Side-chain swaps in a nanobody against translation initiation factor 5A

An isoleucine that offered both its backbone and its side chain to the starting nanobody marked the site on the target, translation initiation factor 5A from Candidatus Altarchaeales. Every structure and binding outcome here came from prediction, and none from measurement.

Target sequence: MGSEIDYEEARNLKINRYVLIDDEACKVIAIDHSKPGKHGEAKYRVEGIGIFDDRRRSFIVPASHKVEVPIVDKNTAQVLNATKDTLQLMDMKTFEVFEIPKPTDIDVQSNTEVSYISAVGKRKIVPKQ

Starting nanobody: QVQLQESGGGLVQPGGSLRLSCAASGRISSTYAMGWFRQAPGKGREFVASIYWGSDYTDYTDSVKGRFTISRDNAKNTMYLQMNNLKPEDTATYYCARIRPIELVPSLATADHWGQGTQVTVSS

That residue, target Ile60, initially met binder Tyr52 in CDR2 and Pro101 and Leu104 in CDR3. In CDR1, binder Arg27 formed salt bridges with target Asp23 and Glu68. All swaps were made in the binder.

The first variant, p.Ser30Tyr, p.Gly54Lys, p.Tyr57Trp and p.Ile102Thr, was predicted to boost binding and became the current lead. Binder Tyr30 kept a backbone hydrogen bond to target His65 and lay against target Tyr7, Lys66, Val67 and Glu68. In CDR2, Trp57 extended the old contact with target Lys43 and Pro62 to Gly40 and Glu41, while Lys54 only grazed the target. The backbone of binder Thr102 bonded to target Arg45. The larger rings plausibly outweighed contacts lost elsewhere, although no swap was isolated.

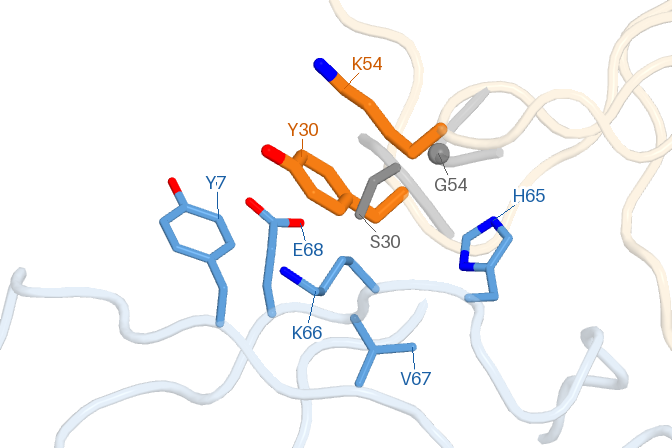
Swaps p.Ser30Tyr and p.Gly54Lys, old side chains gray and new ones orange, with target Tyr7 and His65 to Glu68 in blue. Throughout, dashed lines are the polar contacts of just the one model drawn; only those that persist from model to model count as bonds in the text.

The reversal p.Tyr30Ser came out behind in the prediction. Serine still hydrogen-bonded to target His65 and Glu68 but no longer covered Tyr7, Lys66 or Val67. Because this swap stood alone, it suggested that the ring's broad contact was worth more than a small polar group.

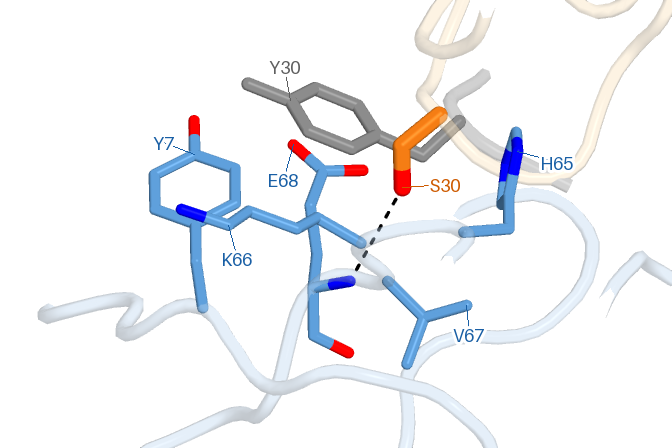
Swap p.Tyr30Ser beside target Tyr7 and His65 to Glu68.

Together, p.Arg27His, p.Trp57Tyr and p.Leu104Asn were predicted to diminish binding sharply. No reliable complex emerged, leaving only the old contacts to interpret. A shorter, mostly neutral histidine would probably forfeit the salt bridges to target Asp23 and Glu68, and polar asparagine would be a poor partner for target Ile60.

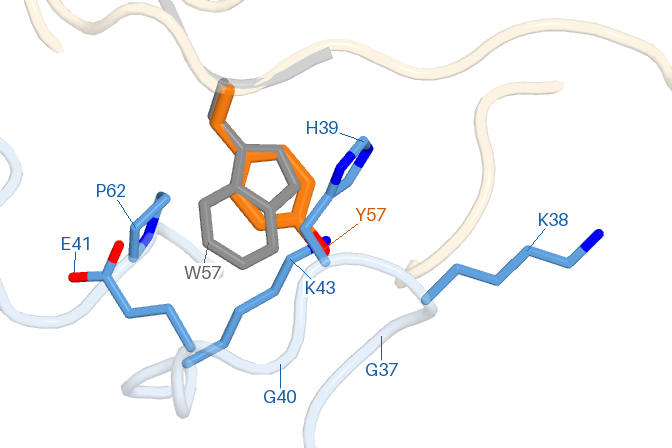
Swap p.Trp57Tyr with target Gly37 to Glu41, Lys43 and Pro62.

A variant with p.Trp57His, p.Asp59Trp and p.Arg100Lys fell behind the current lead in the prediction. Binder His57 retained only target Pro62, and Trp59 found no stable partner. In CDR3, Lys100 lost arginine's salt bridge to target Asp22, hinting that positive charge alone could not replace the longer, forked side chain.

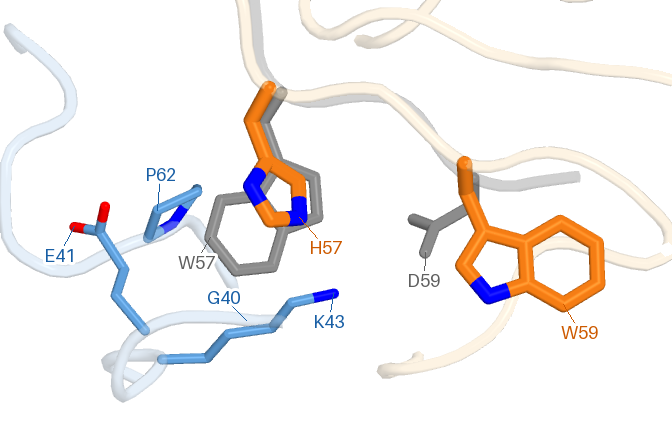
Swaps p.Trp57His and p.Asp59Trp near target Gly40, Glu41, Lys43 and Pro62.

The set p.Ser29Ala, p.Tyr32His and p.Leu104Trp came out ahead in the prediction and was carried forward. Where leucine had touched only target Ile60, Trp104 also reached target His33, Ser34, Lys43 and Arg45, with a backbone hydrogen bond to Lys43. Binder His32 preserved a bond to target Asp22, and Ala29 stayed marginal. The indole, which can lie along lysine and arginine side chains, was the likeliest contributor, but was not tested alone.

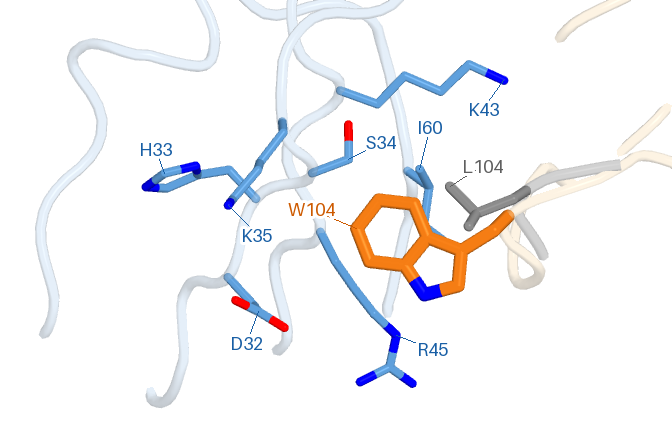
Swap p.Leu104Trp among target His33, Ser34, Lys43, Arg45 and Ile60.

On its own, p.Arg100Gly was predicted to diminish binding greatly. Glycine removed the side chain that paired with target Asp22, and the nanobody could no longer be placed with confidence. Losing the salt bridge was the simplest explanation, though a more flexible CDR3 may have added to the cost.

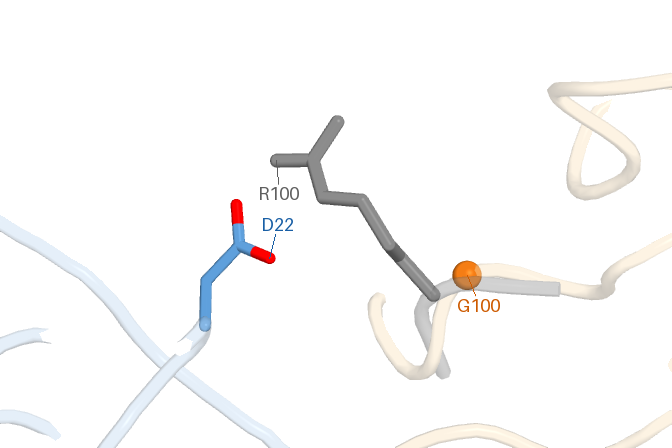
Swap p.Arg100Gly opposite target Asp22.

Combining p.Tyr30Phe, p.Tyr52Phe, p.Ser55Arg and p.Glu103Asp left the design far behind in the prediction. Its position on the target was uncertain. Binder Phe52 lacked the hydroxyl that had bonded to the backbone of target Ile60, and Arg55 may have crowded target His65, but these effects could not be separated.

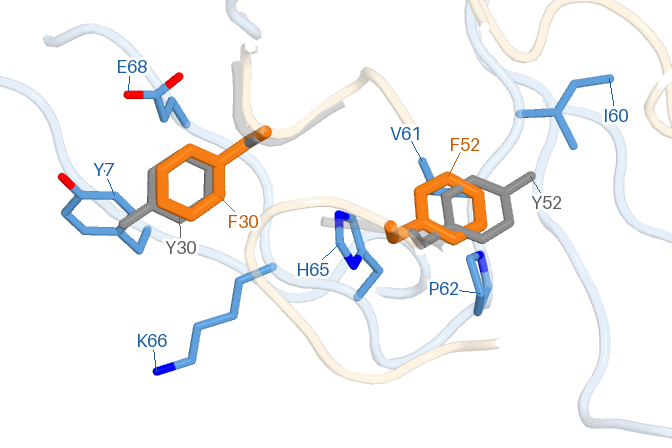
Swaps p.Tyr30Phe and p.Tyr52Phe with target Tyr7, Ile60, Pro62 and His65.

The swaps p.Thr31Ser, p.Lys54Arg, p.Ser55Thr and p.Thr102Ile were predicted to diminish binding. Binder Ser31 stayed against target Phe59 and gained a hydrogen bond to the backbone of target Asp22, while Arg54 made fuller contact with target His65. The other positions changed little, so the contacts did not explain the decline.

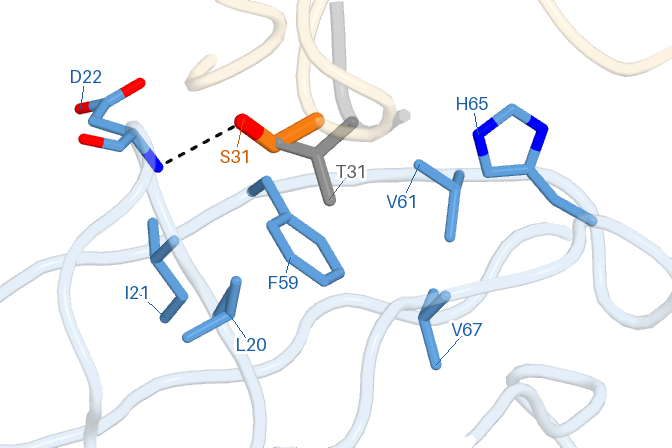
Swap p.Thr31Ser near target Leu20, Asp22, Phe59 and Val67.

With p.Lys54Glu, p.Ser55Val, p.Arg100His and p.Pro101Leu, the variant came out far behind in the prediction. It gave no dependable binding geometry. Binder His100 probably could not sustain the salt bridge to target Asp22, and replacing the rigid Pro101 may have loosened the backbone pairing with target Ile60.

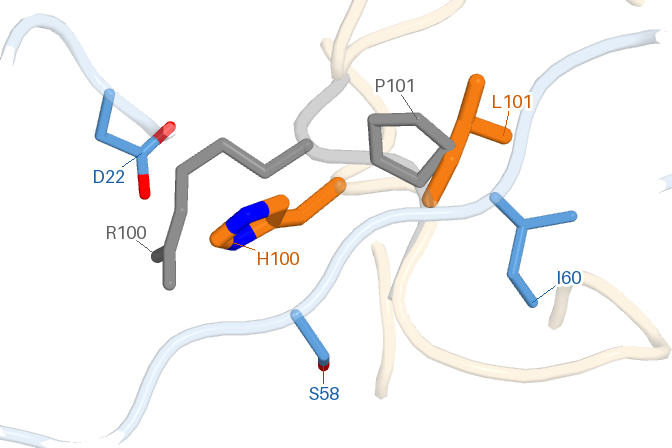
Swaps p.Pro101Leu and p.Arg100His beside target Asp22, Ser58 and Ile60.

Introducing p.Tyr30Trp, p.Thr58Ile and p.Arg100Leu was predicted to diminish binding severely. Binder Trp30 covered much the same surface as tyrosine, and Ile58 merely brushed target His39. Target Asp22, however, lost both its salt bridge from binder Arg100 and its hydrogen bond from binder His32. Leaving that carboxylate without these partners seemed the most likely cause.

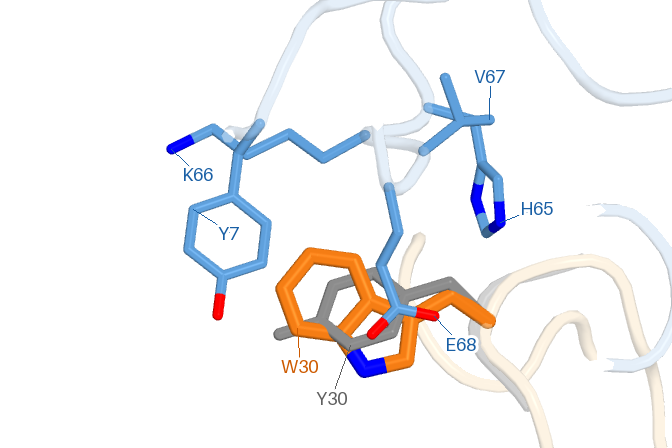
Swap p.Tyr30Trp against target Tyr7 and His65 to Glu68.

The variant bearing p.Ala29Ser, p.Pro106Leu and p.Thr110Leu moved ahead in the prediction and became the current lead. The restored Ser29 hydrogen-bonded to target Asp23, whereas neither new CDR3 leucine made lasting contact. Binder Tyr52 shifted its hydrogen bond from target Ile60 to Lys43, and binder Lys54 paired backbones with target Lys66. The gain could have come from the serine or from an indirect adjustment of the loops.

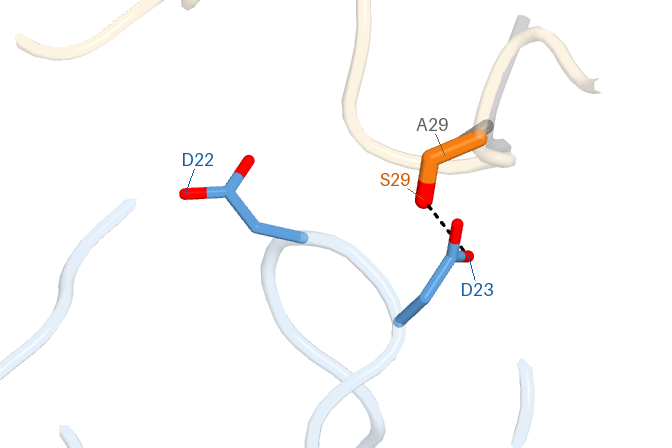
Swap p.Ala29Ser next to target Asp22 and Asp23.

The prediction put p.Tyr30Ser, p.Thr31Asn, p.Lys54Asn and p.Trp104Ser behind that lead. Binder Ser30, Asn31 and Asn54 all made new hydrogen bonds to the target backbone. However, position 30 lost target Tyr7, Ser104 kept only its backbone bond to target Lys43, and hydrogen bonds to target Asp22 and Asp23 disappeared. The new polar contacts apparently did not compensate for these losses.

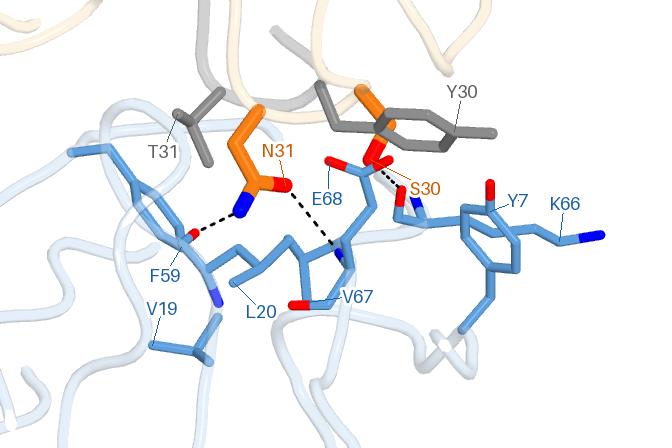
Swaps p.Tyr30Ser and p.Thr31Asn with target Tyr7, Leu20, Phe59 and Glu68.

Predicted binding was essentially unchanged by p.Ser107Thr, which was not retained. Neither side chain at this CDR3 position engaged the target consistently, so an extra methyl group presumably had little to act on.

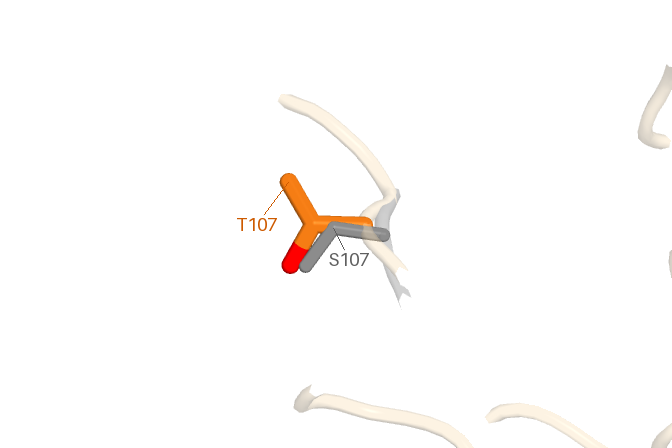
Swap p.Ser107Thr, with no target residue near enough to draw.

A variant combining p.Ser29Lys, p.Ser55Leu and p.Trp57Gln was predicted to diminish binding heavily. No trustworthy arrangement of the complex was found. The swaps removed the hydroxyls that had bonded to target Asp23 and His65, along with the ring spanning target His39, Glu41, Lys43 and Pro62. Any of these losses could have mattered.

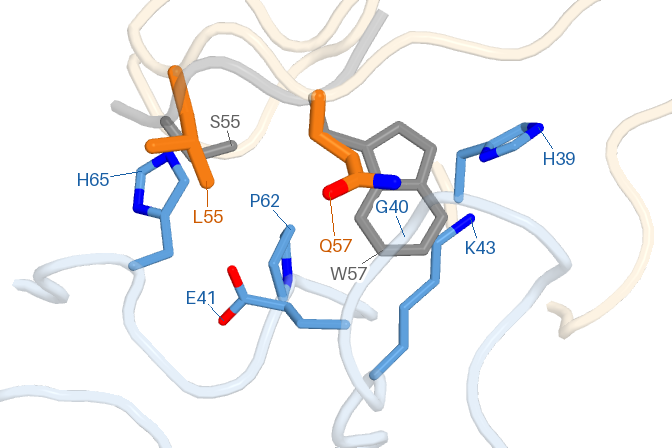
Swaps p.Trp57Gln and p.Ser55Leu near target His39, Glu41, Lys43, Pro62 and His65.

The group p.Tyr30Ser, p.Thr31Asn and p.Trp57Tyr came out behind in the prediction. Binder Ser30 again traded broad contact for hydrogen bonds around target Glu68. Binder Asn31 lost the bond to the backbone of target Asp22, and Tyr57 no longer reached target His39. The result agreed with the earlier cost of p.Tyr30Ser alone.

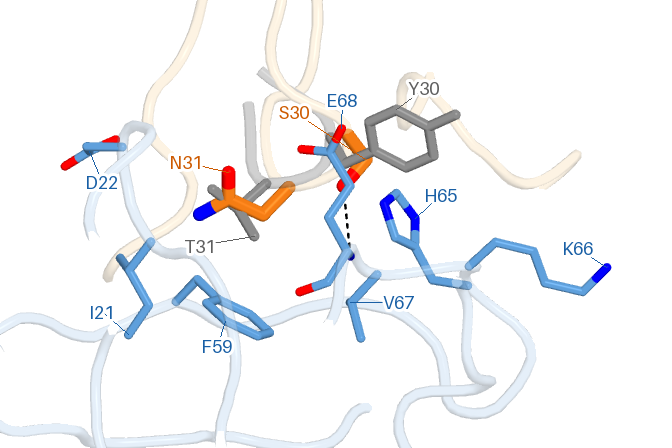
Swaps p.Tyr30Ser and p.Thr31Asn beside target Asp22, Phe59, His65 and Glu68.

The single swap p.His32Ser was predicted to boost binding and was kept. Serine gave up histidine's hydrogen bond to target Asp22 and only skimmed target His65, so the contacts did not account for the gain. A smaller residue might have eased crowding near Asp22, which remained paired with binder Arg100.

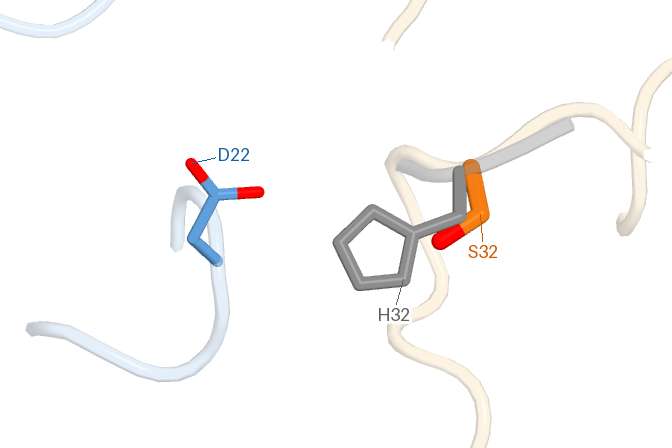
Swap p.His32Ser near target Asp22.

This last variant was the best overall and came out far ahead of the start in the prediction, with a confidently modelled interface. It carried p.Ser30Tyr, p.Tyr32Ser, p.Gly54Lys, p.Tyr57Trp, p.Ile102Thr, p.Leu104Trp, p.Pro106Leu and p.Thr110Leu.

Final nanobody: QVQLQESGGGLVQPGGSLRLSCAASGRISYTSAMGWFRQAPGKGREFVASIYWKSDWTDYTDSVKGRFTISRDNAKNTMYLQMNNLKPEDTATYYCARIRPTEWVLSLALADHWGQGTQVTVSS

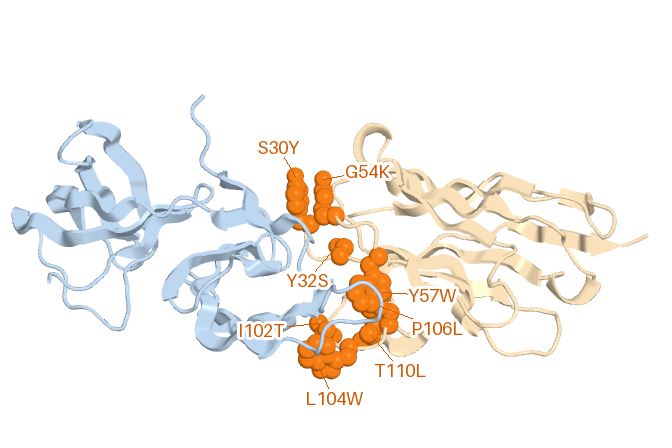
The final complex, with the target pale blue, the binder pale orange and side chains that differ from the start as orange spheres.

Overall, the predictions favored large aromatic side chains combined with arginines facing the target's acidic residues. Single swaps gave the firmest support to binder Tyr30, lying across target Tyr7 and Lys66 to Glu68, and to binder Arg100, paired with target Asp22. Grouped swaps pointed to binder Trp57 over target Glu41, Lys43 and Pro62, binder Trp104 against target His33, Arg45 and Ile60, and binder Arg27 at target Asp23 and Glu68.

Around these anchors, the favored design kept small hydroxyl residues at binder positions 29, 31 and 55, bonded to target Asp23, Asp22 and His65 respectively. It also kept binder Tyr52 against target Lys43 and Val61, and backbone pairing from binder Lys54 and Pro101 to target Lys66 and Ile60. Serine was preferred to histidine at binder position 32. The predictions disfavored every variant that replaced binder Arg100 or shrank the rings at positions 30, 57 or 104, even when new hydrogen bonds formed in their place.